Recognition of a nucleotidyltransferase domain protein by a helical minibinder

The target was a polymerase beta nucleotidyltransferase domain-containing protein from unclassified Nitrospinota.

Target sequence: MENLTLLSNNTLKNICDLYGIELIFLFGSNVKDKAAAKSDLDIGVYLTNPLPPEKIWELQCSLMDIYKRSDVDLVILNDASPLLLFDLLLNNKVIYMKGEHVLYDFFSWVRKRYWQYKSHFEKYAEQLKRVRLEAMGMIK

Starting binder, 86 residues: QSRSRRSRRLFELVQDIRATVSMISDDDDDDDEDLTALISAMLDDDDDDDDEDELKMDAIFLAMDYLEESGNVPLLKRFIRLLVRQ

Co-folded model of the target and the binder:
Amino acid sequence: MENLTLLSNNTLKNICDLYGIELIFLFGSNVKDKAAAKSDLDIGVYLTNPLPPEKIWELQCSLMDIYKRSDVDLVILNDASPLLLFDLLLNNKVIYMKGEHVLYDFFSWVRKRYWQYKSHFEKYAEQLKRVRLEAMGMIK
Amino acid sequence: QSRSRRSRRLFELVQDIRATVSMISDDDDDDDEDLTALISAMLDDDDDDDDEDELKMDAIFLAMDYLEESGNVPLLKRFIRLLVRQ
């Protein structure tokens, strides 16, 4: 954990400005950590705008240089699966954010993804709604 | 069975959040200690049960829906800030 925070805020900020990064999360076993003897460094980034693959590769290399590790697992959160986003929300550490509004934007976006994911199970959503209404005494 | 029990627990969590939000909307400046305590306890649960994780997610996003419908944007932003660790 100590090596994960060795970088100067200016270095990290410069990378984030260059690549349009609004949020960086650590997640996975490194958040909970007294984990197994070796764990990859799982880093999630949330971008203002999509990056072409060559820029994603450059960012991967920059993060490996910054953290002095070759085992960085970079995830572009904008394209992440819903299940990964949900796991990240429950077990995360924010190591960079451009501004407080970015958290609002990100969680609003994840919330929409969550309900879209749940809507593929319309029967489940209807059952949850009915239980809520019954408990409140609004239907029988 | 477990579905019925889980739905009842979800409803109770949402009601706790709504009640807490209702008590707080009266000008306790900058800080929402009751909401903070509720969210921190929910997120810091040491239970590694996957069923519990889905319940937490449902409660979180139902609470966000409620806060957005109430129009209390400052409290919604504070709620969101509690969802991350630093």
């Amino acid at each position: 954990m100590e090596n994960l925070t060795l970088l100067s805020n200016n270095t990290l900020k410069n990378i984030c400005d260059l690549y349009g990064i609004e949020l960086i999360f650590l997640f996975g076993s490194n958040v909970k950590d007294k984990a197994a003897a070796k764990s990859d460094l799982d880093i999630g980034v949330y971008l203002t705008n999509p990056l072409p693959p060559e820029k994603i590769w450059e960012l991967q290399c920059s993060l490996m240089d910054i953290y002095k590790r070759s085992d960085v697992d970079l995830v572009i959160l904008n394209d992440a699966s819903p299940l990964l986003l949900f796991d990240l929300l429950l077990n995360n550490k924010v190591i960079y954010m451009k501004g407080e509004h970015v958290l609002y934007d990100f969680f609003s976006w994840v919330r929409k993804r969550y309900w879209q994911y749940k809507s593929h199970f319309e029967k489940y959503a209807e059952q949850l709604k009915r239980v809520r209404l019954e408990a409140m005494g609004m239907i029988k | 069975q477990s579905r019925s029990r889980r739905s009842r627990r979800l409803f109770e969590l949402v009601q706790d959040i709504r009640a807490t939000v209702s008590m707080i909307s009266d000008d306790d400046d900058d800080d929402d200690e009751d909401l903070t305590a509720l969210i921190s306890a929910m997120l810091d649960d040491d239970d590694d049960d996957d069923d519990e994780d889905e319940l937490k997610m449902d409660a979180i996003f139902l609470a966000m829906d409620y806060l957005e419908e109430s129009g209390n944007v400052p409290l919604l932003k504070r709620f969101i800030r509690l969802l991350v660790r630093q």

The target's site was mostly helical, with nonpolar and aromatic residues (F86, L89, L90, Y104, F107, Y114, W115) interspersed with charged ones (E100, R111, K118). The binder met it chiefly through helices 3 and 4. All structures and binding changes were computed by a structure prediction model, not measured.

Mutant 1 combined I24L, I39V, D50P and M57L. Only M57, in helix 3, had steadily touched the target, at F86, L89, L90 and Y114. Carrying these mutations, the binder was predicted to bind better than the start and became the current lead. Leucine kept all those partners but L89, while binder D48 paired with target K32. No single mutation could be credited.

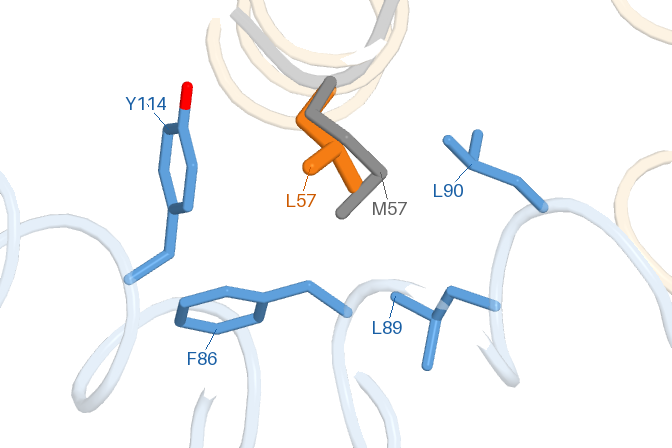
M57L beside target F86, L89, L90 and Y114, with the old side chain gray, the new orange and the target's residues blue. The close-ups each come from a single predicted structure, whose polar contacts are dashed; the description keeps to bonds found in a majority of the models.

Mutant 2 carried R6L, L57A, L76H and I80A. In helix 4, L76 had touched target Y104, and I80 target L103, Y104 and F107. Predicted binding was far weaker. A57 retained only target Y114, and A80 only Y104, suggesting that alanine was too short to fill either nonpolar patch.

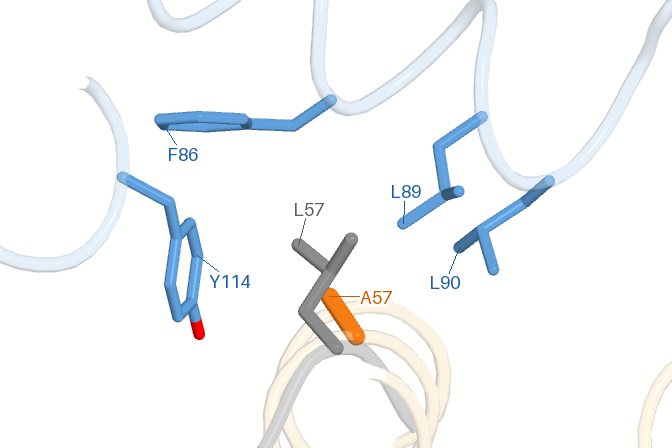
L57A beside target F86, L89, L90 and Y114.

Mutant 3 introduced Q1P, D53A and I80N. D53, in helix 3, had rested against target L90. These mutations probably left the modelled binder holding less tightly. It shifted, A53 scarcely reached L90, and N80 lost target Y104. An amide may have suited that greasy surface poorly.

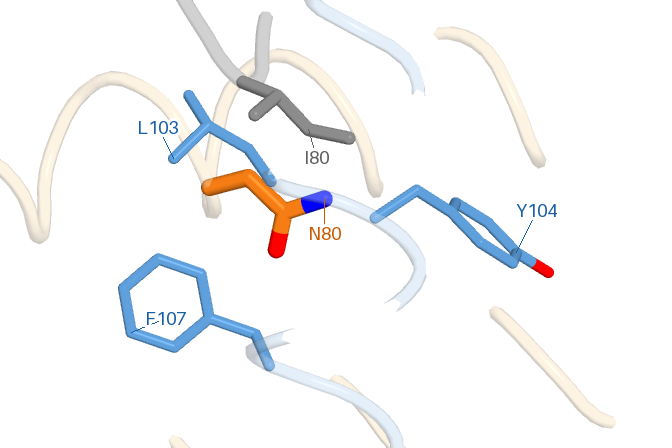
I80N beside target L103, Y104 and F107.

Mutant 4 joined M64E in helix 3 to R85L and Q86E in the tail. M64 had lain against target F107 and R111. Modeling suggested that the binder lost affinity. Glutamate formed a salt bridge with R111 but left F107, apparently a poor trade. Binder position 85 kept its backbone hydrogen bond to target V94.

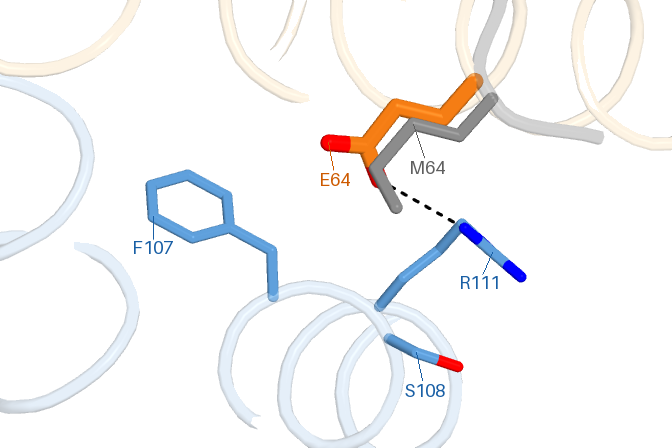
M64E beside target F107, S108 and R111.

Mutant 5 altered helix 3 with D53Q, L57D, D58E and F61W. D58 had bonded to target Y114 and K118, and F61 had nestled among target L89, V110, R111, Y114 and W115. In silico, affinity fell sharply. No reliable pose emerged, though placing a charge in the nonpolar surroundings of position 57 was one plausible cause.

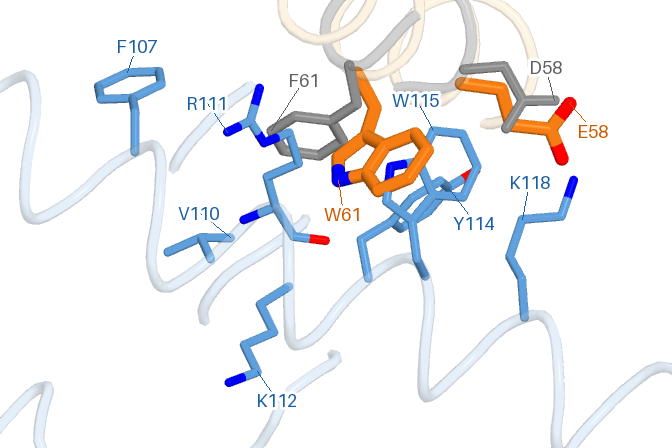
F61W and D58E, laid onto the lead's pose, beside target R111, Y114, W115 and K118.

Mutant 6 contained R3K, D48N, L55F and Q86N. Only the loop residue D48 had made a firm contact, its salt bridge to target K32. The mutant was predicted to bind like the current lead. The pose shifted and the bridge disappeared, so that ion pair seemed dispensable.

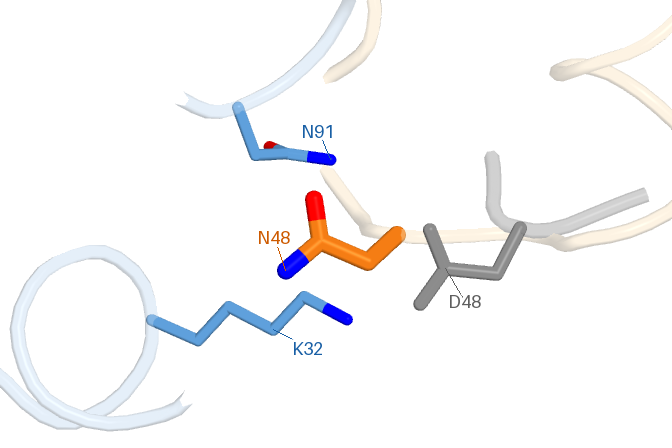
D48N beside target K32 and N91, with the lead laid onto the new pose.

Mutant 7 bore R5E and D29S, away from the interface, and D53V, at a contact with target L90. Computed binding was about the same. Valine still met L90, implying that this contact needed no carboxylate.

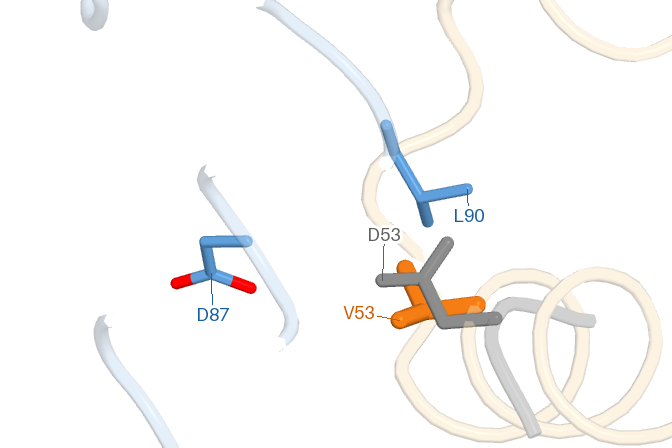
D53V beside target D87 and L90, with the lead laid onto the new pose.

Mutant 8 combined I60L, F61E and Q86M. I60 and Q86 had only grazed the target, whereas F61 had been enclosed by it. The mutations probably left the modelled binder holding far less tightly. It could not be placed reliably, but burying a carboxylate where a phenyl ring had been was likely costly.

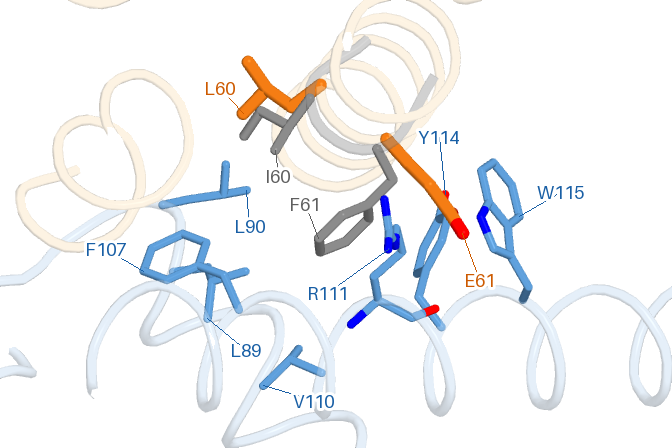
F61E and I60L, laid onto the lead's pose, beside target L89, L90, R111, Y114 and W115.

Mutant 9 carried K56A, I60M and L83K. K56, in helix 3, had touched target L90, and L83, in helix 4, target F107. Modeling suggested a loss of affinity. In a shifted pose, A56 nearly lost L90 and M60 reached target L89. K83 remained against F107, perhaps bringing unwelcome charge to a nonpolar contact.

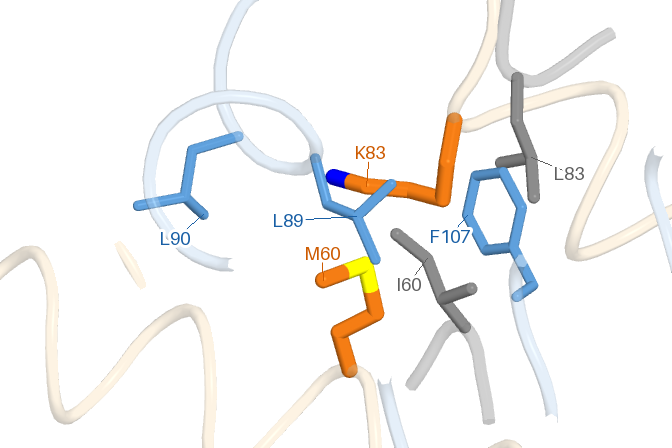
L83K and I60M beside target L89, L90 and F107.

Mutant 10 introduced D58S, M64Q and L83F, replacing the partner of target K118 and two residues covering target F107. In silico, affinity dropped steeply. The binder shifted, S58 bonded to target Y114 but lacked the salt bridge, and Q64 left F107, although F83 stayed on it. Either loss may have mattered.

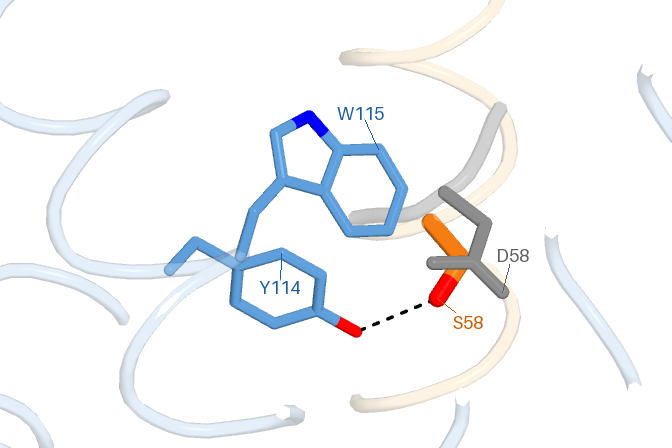
D58S beside target Y114 and W115, with the lead laid onto the new pose.

Mutant 11 placed L57V, F61I and L62V along helix 3, where L62 had leaned on target W115. So altered, the binder was predicted to bind like the current lead. Despite a shifted pose, V57 kept its partners and I61 all but target V110, while V62 only brushed W115. Position 61 apparently could do without a ring if it stayed nonpolar.

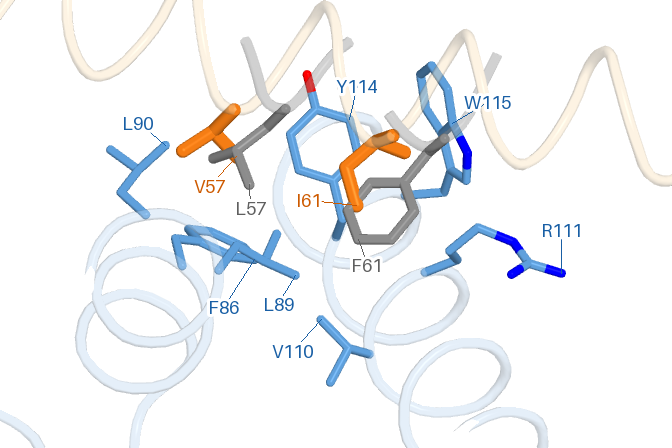
F61I and L57V beside target F86, L89, L90, R111, Y114 and W115.

Mutant 12 contained L38I, outside the interface, with D53V and M64Q, at contacts with target L90 and F107 respectively. Predicted binding was weaker. Glutamine kept target R111 but lost F107. Since D53V had been tolerated in mutant 7, removing methionine from that aromatic ring was the likeliest explanation.

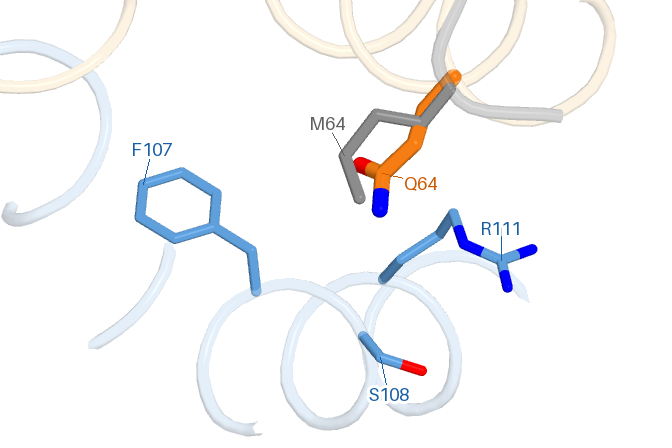
M64Q beside target F107, S108 and R111.

Mutant 13 bore M23R, D47R and K77Y, none at a steady target contact. These mutations probably left the modelled binder holding more tightly, and it became the current lead. Y77, in helix 4, lay against target E100, H101 and Y104 and hydrogen-bonded to H101, while binder E68 gained a hydrogen bond to Y104. Neither arginine engaged steadily, so tyrosine's broad ring and hydroxyl offered the likeliest explanation, though it was not tested alone.

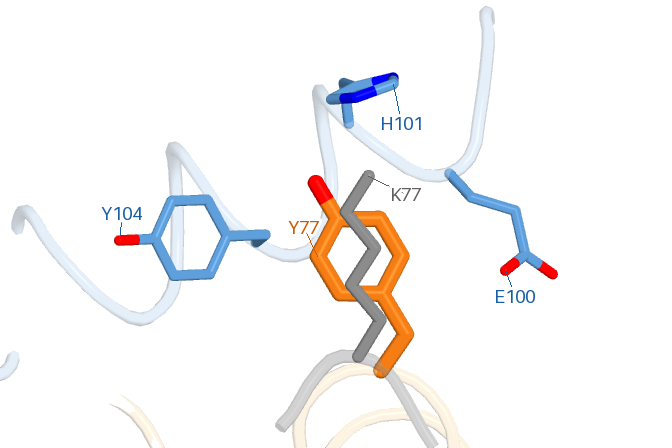
K77Y beside target E100, H101 and Y104.

Mutant 14 combined L43M, E54M, L57M and I80T. L43, in helix 2, had touched target L90, and E54, in helix 3, had paired with target K118. Modeling suggested that the binder retained its affinity. That ion pair vanished, M57 regained target L89, and T80 kept target Y104 and F107. Threonine, branched like isoleucine, may have preserved enough packing.

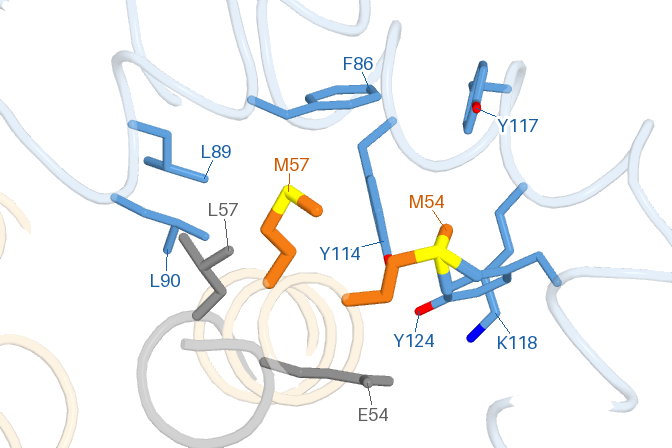
L57M and E54M beside target F86, L89, L90, Y114 and K118.

Mutant 15 carried L43F, F61Y and L76V, at contacts with target L90, the pocket beside Y114, and Y104 respectively. In silico, affinity fell greatly. Y61 lost target V110, whereas the other two kept their partners. The pocket may have accommodated a hydroxyl badly, but contacts alone did not explain the drop, since isoleucine had also lost V110.

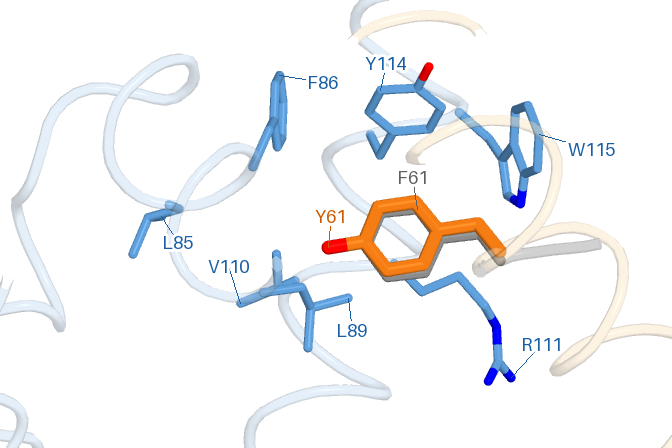
F61Y beside target L89, V110, R111, Y114 and W115.

Mutant 16 introduced F61Q, E68D, Y77N and I80Y. E68, in helix 3, had linked target Y104 and R111. Computed binding was far weaker. In a shifted pose, Q61 lost target L89 and V110, D68 lost Y104, N77 lost E100 and H101, and Y80 lost L103. The damage was probably shared.

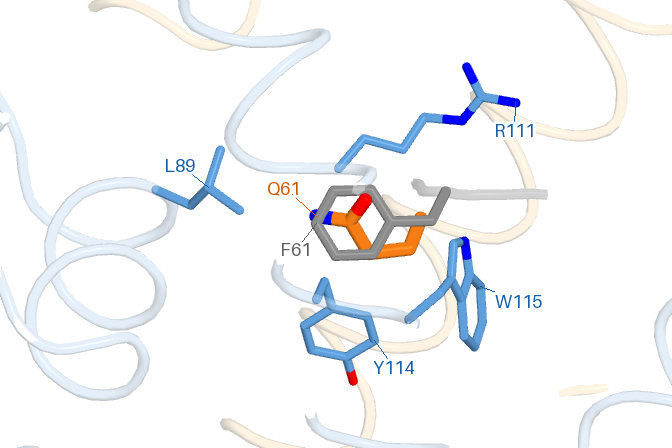
F61Q beside target L89, R111, Y114 and W115, with the lead laid onto the new pose.

Mutant 17 contained M64Q, Y77K and I80A, changing the partner of target H101 and two partners of target F107. The modelled binder probably held far less tightly. Neither Q64 nor A80 reached F107, and lysine touched H101 without hydrogen-bonding. Uncovering F107 again seemed costly.

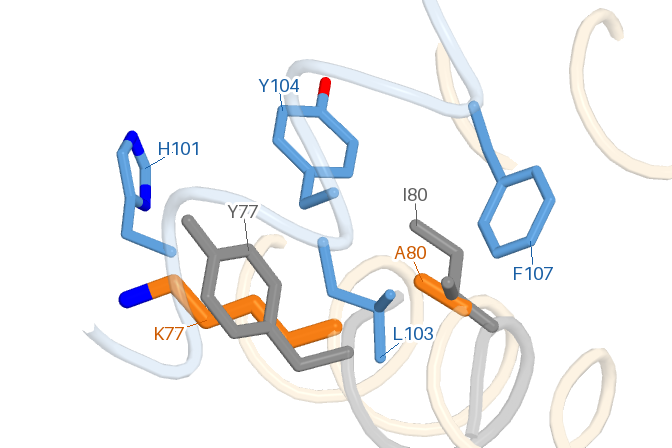
Y77K and I80A beside target H101, L103, Y104 and F107, with the lead laid onto the new pose.

Mutant 18 bore L57F, D58T, L62F and R81Q. R81, in helix 4, had touched target M97 and paired with E100. Modeling suggested that the binder lost affinity. F57 added target L89, but F62 scarcely met W115. T58 and Q81 made hydrogen bonds without the former salt bridges, losses that may have outweighed the added packing.

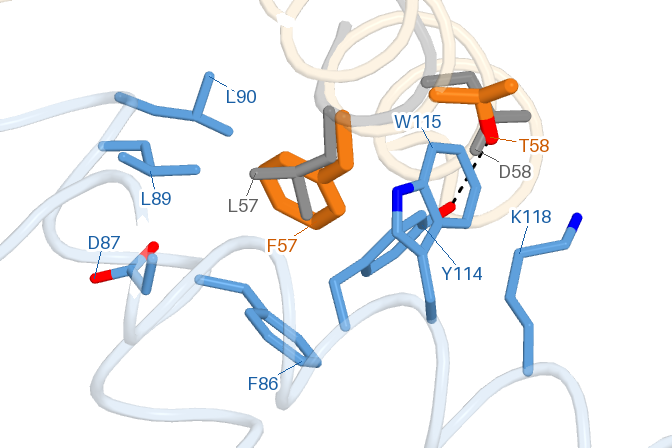
L57F and D58T beside target F86, L89, L90, Y114 and K118.

Mutant 19 combined D58N, F61H and L76I, at contacts that included target K118, Y114 and Y104 respectively. Carrying them, the binder was predicted to bind far worse than the current lead. N58 hydrogen-bonded to Y114 and K118, and I76 kept Y104, but H61 retained only target W115. Histidine was probably too polar for the pocket.

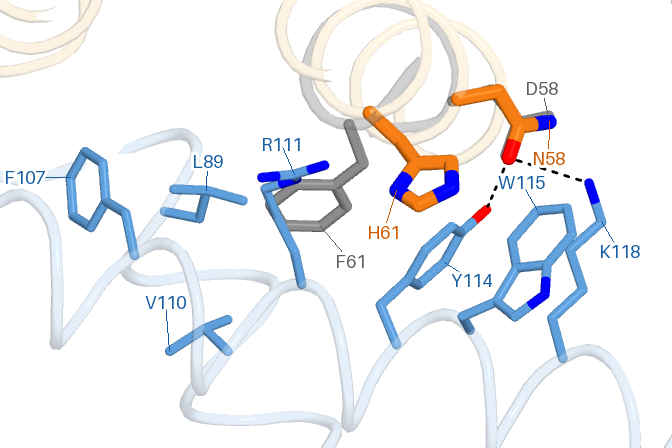
F61H and D58N beside target L89, V110, R111, Y114, W115 and K118.

The best design was mutant 13, predicted to bind far better than the start. It carried I24L, I39V, D50P and M57L, together with M23R, D47R and K77Y.

Final binder: QSRSRRSRRLFELVQDIRATVSRLSDDDDDDDEDLTALVSAMLDDDRDDPDEDELKLDAIFLAMDYLEESGNVPLLYRFIRLLVRQ

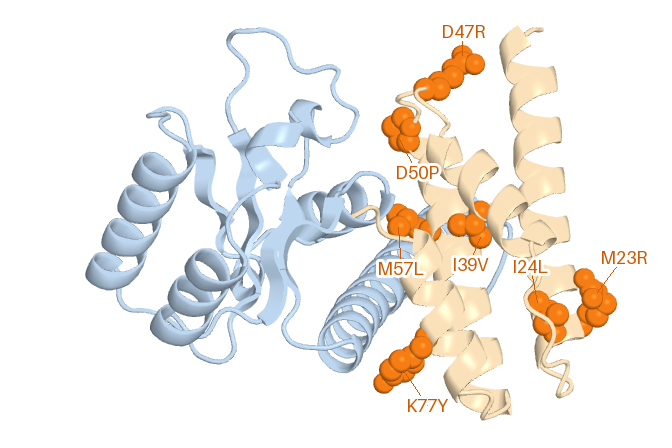
The final complex, with the target pale blue, the binder pale orange and side chains differing from the start as orange spheres.

The predictions favored a nonpolar face on binder helices 3 and 4. Position 61 suited phenylalanine or isoleucine, and position 57 a medium-sized side chain such as leucine, valine or methionine. Binder M64, I80 and L83 covered target F107, with threonine tolerated at 80, and tyrosine at 77 extended the interface to target H101. Around this core, the favored design paired binder D58 with target K118, D65 and E68 with target R111, and R81 with target E100, whereas salt bridges from binder positions 48 and 54 appeared optional. Although mutations always came in groups, the predictions argued against polar or larger residues at 61, alanine or charge at 57, alanine at 80, polar replacements at 64 and removing the charge at 58.